# Loop mutations in a nanobody against a DUF2867 domain-containing protein from Pseudomonas

Target, DUF2867 domain-containing protein (Pseudomonas): MPQVIEVPVPHDCSLLDRFQSVYFCDAYQTSLSKPNLSVQDAYEAVFAHPPGWAKGLMKVRGLLASVLGLKHVEDALLAQDQGMKYQVGQRAGLFSIQSIEPNELVVGDDDKHLNFKISIYKSSANGVQVLTLSTAVEVHNGVGKLYMLVVTPFHRLIARSMLQKAADSGRL
Starting nanobody (VHH), numbered sequentially along the chain: EVQLVESGGGLVQAGGSLRLSCVASGIGASLDVAAWYRQPPGNERDWVATINGGRTFYADSVKGRFTVSRDNAKNTLYLQMNSLEPEDTATYYCWDLRRKIWGQGTLVTVSS

The structures, contacts and binding effects described here were all computed; none was measured.

## CDR1 and CDR2 beside the target's Glu6–Pro8 loop and Cys25 strand

Round 1 combined V33I in CDR1 with F57M in CDR2. In the template, here the starting nanobody, Val33 lay against Leu16, Val22 and Cys25 of the target, while Phe57 covered Glu6, Val7 and Pro8. Predicted binding was reduced, and the template was kept. Ile33 no longer touched Leu16, and Met57 no longer reached Pro8. Contacts made by neighboring binder residues also disappeared, including the hydrogen bond from the Asp32 side chain to the backbone of Val22. Methionine is greasy but has no aromatic ring, which may have made it a poorer cover for Pro8; the share owed to each mutation is unknown.

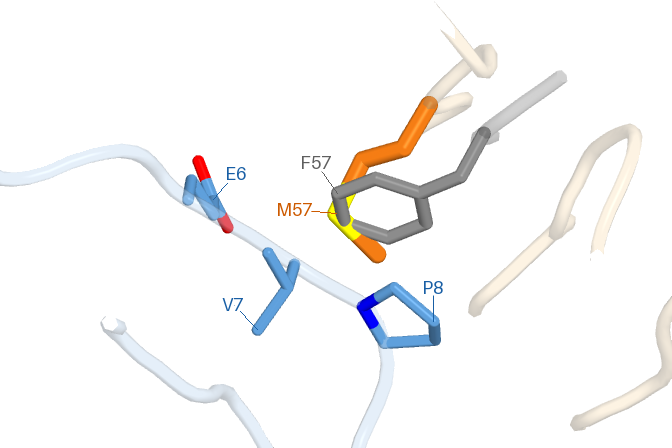
Close-up of F57M, with the old side chain in gray, the new one in orange and target residues Glu6, Val7 and Pro8 in blue. Here and below, any dashes link polar atoms that lie close in one sampled model; the text counts only contacts that most of the models share.

Round 2 paired N52Y with F57M, both in CDR2. Asn52 touched Cys25 and hydrogen-bonded through its side chain to that residue's backbone; Phe57 sat on Glu6, Val7 and Pro8. The predicted effect was negative, so neither mutation was carried forward. Tyr52 preserved both interactions with Cys25, and Arg55 gained a hydrogen bond to the same backbone. Met57, however, lost Pro8, as did the binder's Thr50, and Tyr37 lost its hydrogen bond to His11. The bulk of tyrosine may have disturbed its surroundings, though the two mutations cannot be separated.

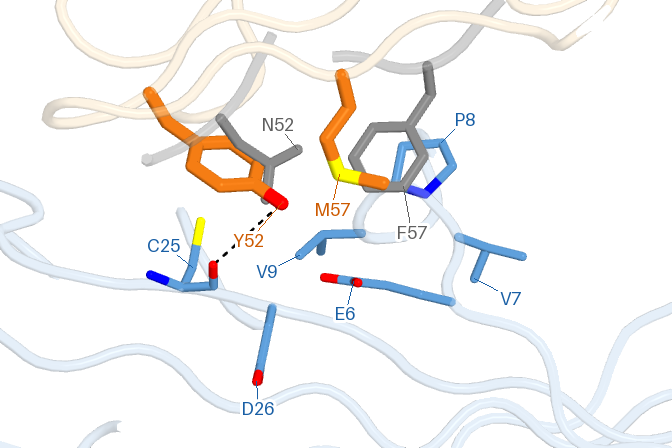
Close-up of F57M and N52Y, with target residues Glu6, Val7, Pro8, Val9, Cys25 and Asp26.

## Arg55 and Asp32 alongside CDR3

Round 3 joined R55E in CDR2 to L97M in CDR3. Arg55 formed a salt bridge with the target's Glu6, although it also sat near Arg156, which has the same charge. Leu97 rested on Leu16. Predicted binding was greatly reduced, and the template stood. The model could not place the changed complex reliably, so no new contacts can be read. The likeliest reason is charge: a glutamate at position 55 would face Glu6 with like charge instead of pairing with it.

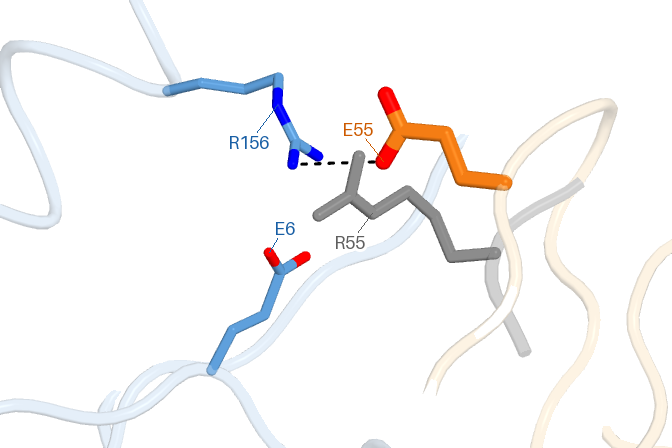
Close-up of R55E, with target residues Glu6 and Arg156.

Round 4 placed D32P in CDR1 together with L97M in CDR3. The Asp32 side chain hydrogen-bonded to the backbone of Val22, and Leu97 touched Leu16. Against the template, which was retained, the pair was predicted to bind less well. Met97 actually spread over Val9, His11 and Leu16, and Lys100 gained contact with Asp17. Pro32, by contrast, only grazed Val22, and Tyr37 came away from His11. Proline's side chain cannot form a hydrogen bond, so the lost link to Val22 is a plausible part of the cost.

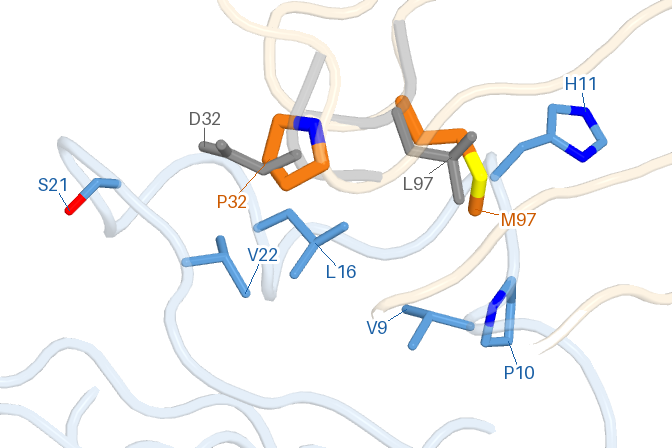
Close-up of L97M and D32P, with target residues Val9, Pro10, His11, Leu16, Ser21 and Val22.

## CDR1 and CDR2 across Val22, Cys25 and Pro8

Round 5 brought together V33S and N52K. Val33 filled space against Leu16, Val22 and Cys25; Asn52 contacted Cys25 and hydrogen-bonded to its backbone. The predicted effect was strongly negative, and the template did not change. With no trustworthy placement of the complex, the fate of these contacts is unknown. Serine is smaller and more polar than valine, a probable handicap beside Leu16 and Val22, but the lysine may have contributed too.

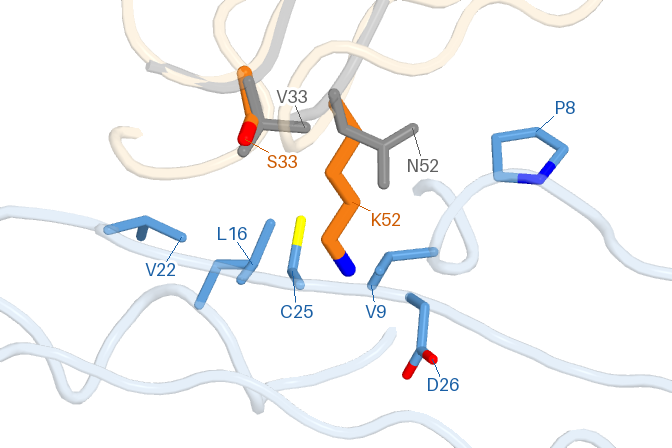
Close-up of N52K and V33S, with the variant laid onto the earlier design's pose and target residues Pro8, Val9, Leu16, Val22, Cys25 and Asp26.

Round 6 coupled V33S with F57Y. The valine made the greasy contacts just described, and Phe57 lay over Glu6, Val7 and Pro8. Predicted binding fell sharply, leaving the template as it was. The modelled complex was again too uncertain to interpret. Loss of greasy surface at position 33 is a reasonable suspect, while the part played by the added hydroxyl at position 57 remains open.

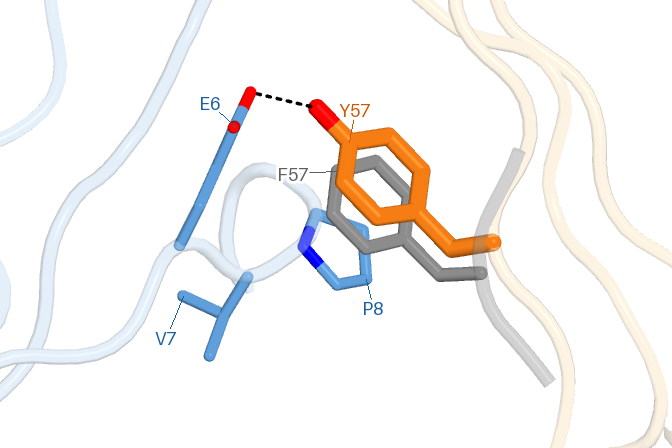
Close-up of F57Y, with target residues Glu6, Val7 and Pro8.

Round 7 set D32N in CDR1 beside F57Y in CDR2. Asp32 supplied the side-chain hydrogen bond to the backbone of Val22, and Phe57 its cover over Glu6, Val7 and Pro8. Predicted binding was much reduced, and both mutations were dropped. The model settled on no dependable arrangement. Asparagine is close to aspartate in size but carries no charge, so the missing negative charge may have mattered; the shared round leaves that unproven.

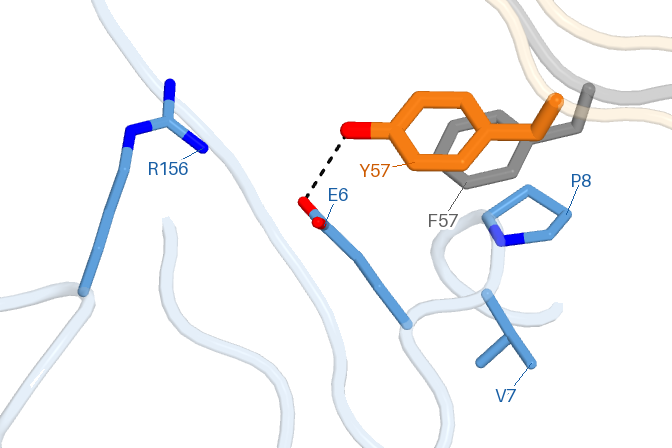
Close-up of F57Y, with target residues Glu6, Val7, Pro8 and Arg156.

Round 8 matched D32R in CDR1 with T50A in CDR2. Asp32 held the backbone of Val22 through its hydrogen bond, and Thr50 touched Pro8. The predicted effect was negative by a wide margin, and the template carried on unaltered. Arg32 had no lasting contact with the target, whereas Ala50 still met Pro8. Trp47, Leu97 and Arg98 picked up contacts with Val7, Pro8 and Val22 respectively, but Val33 lost Leu16 and Val22, and Tyr37 lost its hydrogen bond to His11. Since Ala50 kept its neighbor, the reversed charge at position 32 is the more likely source of trouble.

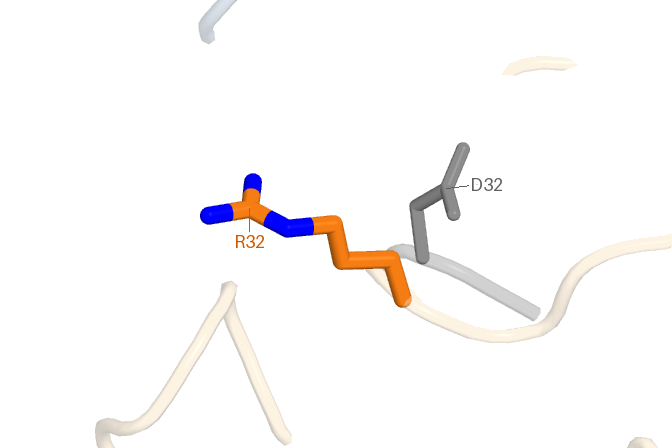
Close-up of D32R, with the old binder laid onto the new pose and no target residue close enough to be drawn.

## CDR3 over Leu16, His11 and Asp17

Round 9 tested L97I alone. Leu97 touched only Leu16 on the target. Predicted binding was reduced, so leucine stayed in the template. Ile97 kept Leu16 and added His11, yet contacts elsewhere were lost: Val33 with Cys25, the Asn52 hydrogen bond to the Cys25 backbone, and the Trp95 hydrogen bond to His11. Leucine and isoleucine are equally greasy and similar in size, so the difference probably came from side-chain shape and its effect on neighboring residues.

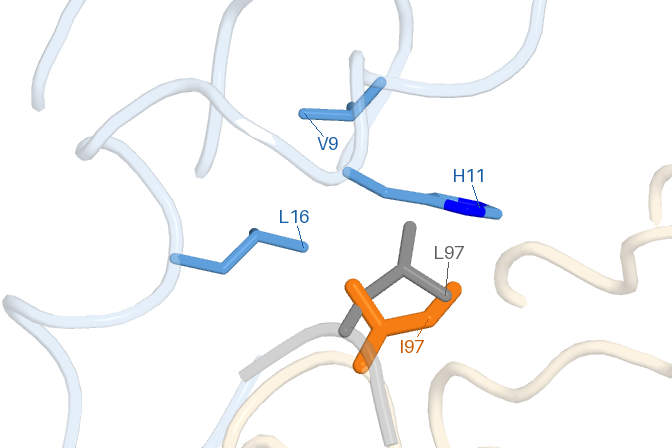
Close-up of L97I, with target residues Val9, His11 and Leu16.

Round 10 linked N52Y in CDR2 with R98S in CDR3. Asn52 had its contact and hydrogen bond at Cys25. Arg98 lay against Leu16 and Phe19, and its side chain hydrogen-bonded to the backbones of Phe19 and Gln20. The predicted effect was negative, and the template persisted. Tyr52 formed new hydrogen bonds to the backbones of Val7 and Val9 and touched Pro8, Val9, Cys25 and Asp26. Ser98 made only marginal contact with the target, while Trp95 and Trp102 lost interactions with His11. Serine is probably too short to replace arginine's reach, and the gains at position 52 did not make up for the losses.

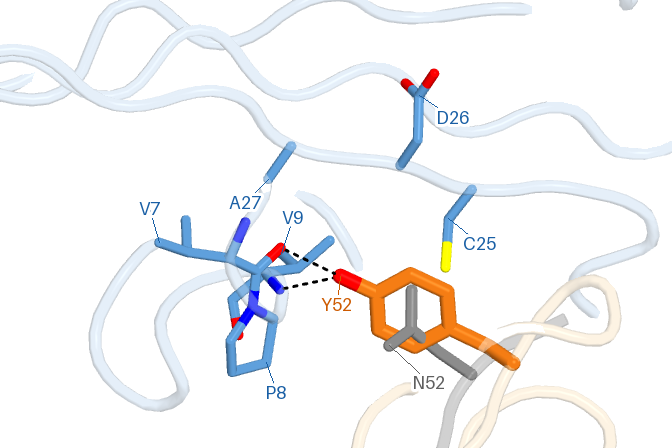
Close-up of N52Y, with target residues Val7, Pro8, Val9, Cys25, Asp26 and Ala27.

Round 11 consisted of K100D alone. Lys100 formed a salt bridge with Asp17, touched Asp12 and hydrogen-bonded to the backbone of Cys13. Predicted binding was greatly reduced, and lysine remained in the template. No reliable pose emerged, but the chemistry offers a simple explanation: the mutation put a negative charge where the target already presents two aspartates.

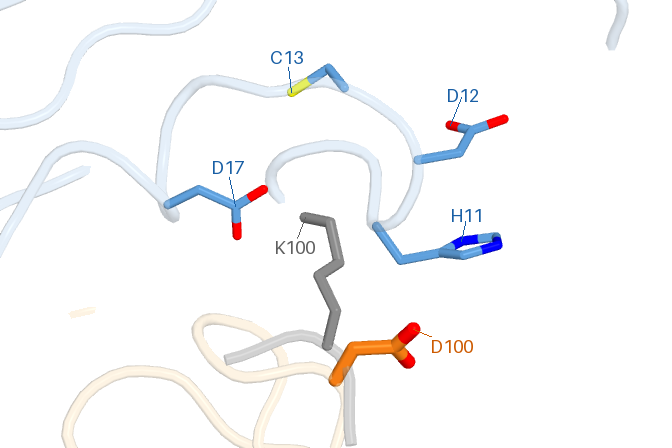
Close-up of K100D, with target residues His11, Asp12, Cys13 and Asp17.

Round 12 examined L97F alone. Leu97 had its single contact, with Leu16. Predicted binding was improved, and Phe97 entered the template. The new side chain touched Val9, His11 and Leu16, and Arg98 exchanged its contact with Phe19 for one with Val22. The larger aromatic ring likely covered more of this mostly greasy patch.

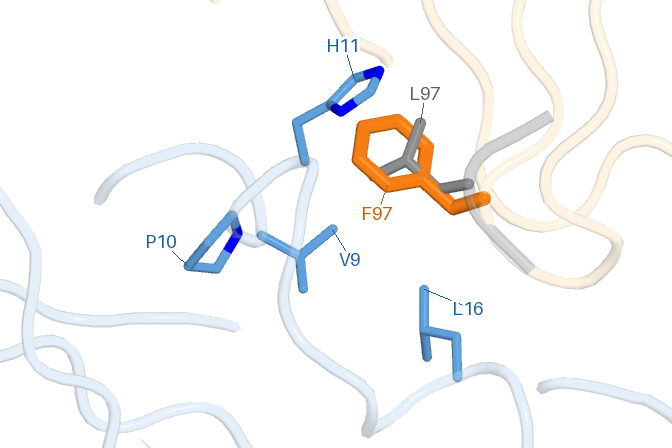
Close-up of L97F, with target residues Val9, Pro10, His11 and Leu16.

## All three loops around Pro8 and Val22

Round 13 united D32F and F57Y on the Phe97 template. Asp32 touched Val22 and hydrogen-bonded to its backbone; Phe57 covered Glu6, Val7 and Pro8. Predicted binding was reduced, and neither mutation was adopted. Phe32 still touched Val22 but had lost the hydrogen bond, which a phenylalanine side chain cannot make. Tyr57 kept all three neighbors and even gained a hydrogen bond to Glu6, while Val33 and Arg98 both lost Val22. The contacts at position 57 therefore do not account for the result.

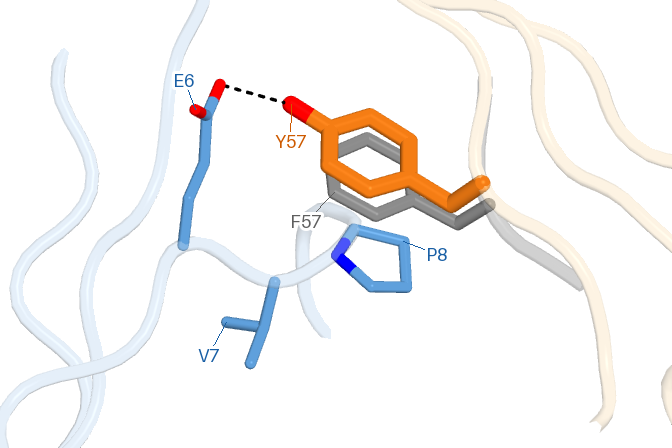
Close-up of F57Y, with target residues Glu6, Val7 and Pro8.

Round 14 introduced T50Y in CDR2 and R98T in CDR3. Thr50 touched Pro8. Arg98 lay against Leu16, Gln20 and Val22 and hydrogen-bonded to the backbone of Gln20. The predicted effect was positive, and both mutations joined the template. The binder shifted on the target. Tyr50 reached Val7 as well as Pro8, and Thr98 formed a backbone-to-backbone hydrogen bond with Val22. Trp47 gained Val7, Phe97 gained Pro8 and Arg55 touched Arg156, while Asp32 lost both its interactions with Val22. Tyrosine's larger aromatic surface probably helped near Pro8, but the round does not separate it from R98T.

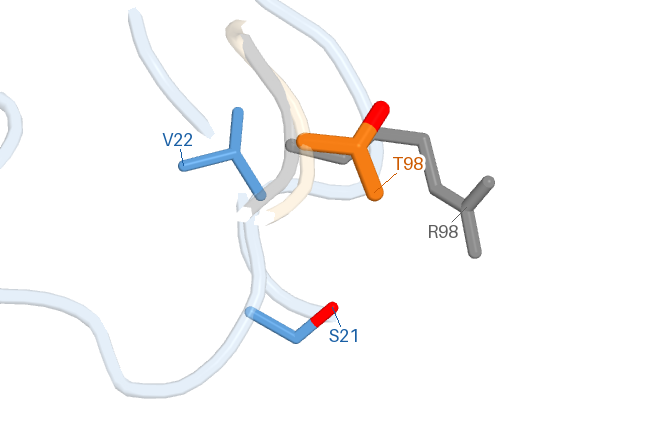
Close-up of R98T, with the old binder laid onto the new pose and target residues Ser21 and Val22.

Round 15 combined S30N in CDR1 with F97I in CDR3. Ser30 had no stable contact with the target; Phe97 touched Pro8, Val9, Leu16 and Cys25. Predicted binding was improved, and both mutations were taken into the template. Asn30 also lacked a stable contact, and Ile97 retained only Pro8. Elsewhere, Trp95 touched His11, Thr98 touched Val22, and Lys100 formed a salt bridge with Asp17. That charge pairing may have offset the smaller contact at position 97, but the contacts do not fully explain the gain or assign it to either mutation.

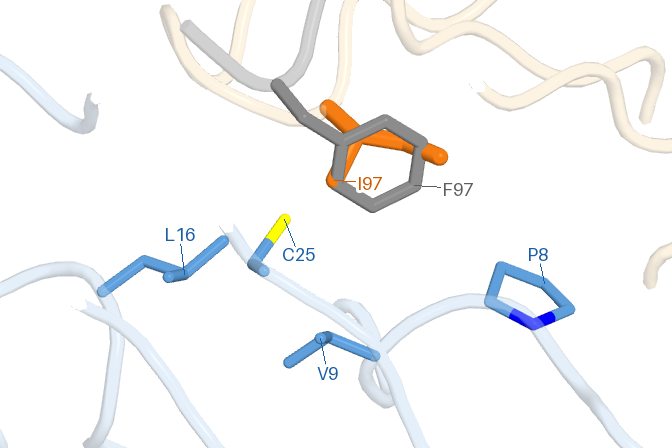
Close-up of F97I, with target residues Pro8, Val9, Leu16 and Cys25.

The best design overall was this last template, which carried S30N, T50Y, L97I and R98T relative to the start. Its predicted binding was far better than that of the starting nanobody.

Best design: EVQLVESGGGLVQAGGSLRLSCVASGIGANLDVAAWYRQPPGNERDWVAYINGGRTFYADSVKGRFTVSRDNAKNTLYLQMNSLEPEDTATYYCWDITRKIWGQGTLVTVSS

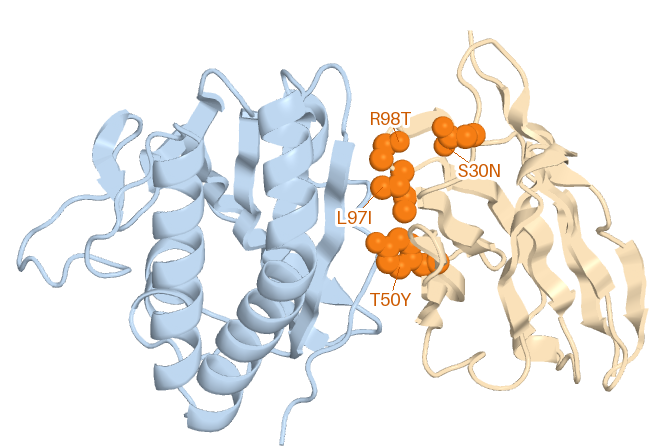
The whole complex, with the target in pale blue, the binder in pale orange and the side chains that differ from the start as orange spheres.

## What this target wants from a binder

The predictions favored positive charge at two binder positions: Arg55, paired with Glu6, and Lys100, paired with Asp17. K100D, tested alone, was strongly unfavorable; R55E looked equally poor, but came with L97M. Acidic side chains are best avoided at both.

Around Val7 and Pro8, the predictions favored broad aromatic cover. Tyr50 appeared in an improved pair, and Phe57 was never replaced successfully by methionine or tyrosine, though always in company. Asn52, with its hydrogen bond to the Cys25 backbone, was likewise best left alone: tyrosine and lysine accompanied losses, even when tyrosine added contacts.

Position 97 favored a greasy side chain, but the best one depended on its setting. Isoleucine was worse than leucine in the starting design, phenylalanine was better, and isoleucine later replaced phenylalanine in a successful pair after the binder had shifted. At position 98, threonine succeeded beside Tyr50, whereas serine failed beside Tyr52.

CDR1 calls for more caution. Every replacement tried at Asp32 or Val33 accompanied a loss, so keeping both is the safer choice, yet neither had a listed contact in the best design. The framework residues Tyr37, Trp47 and Trp102, together with Trp95 in CDR3, supplied aromatic contacts to His11 or the Val7–Pro8 loop and were never mutated.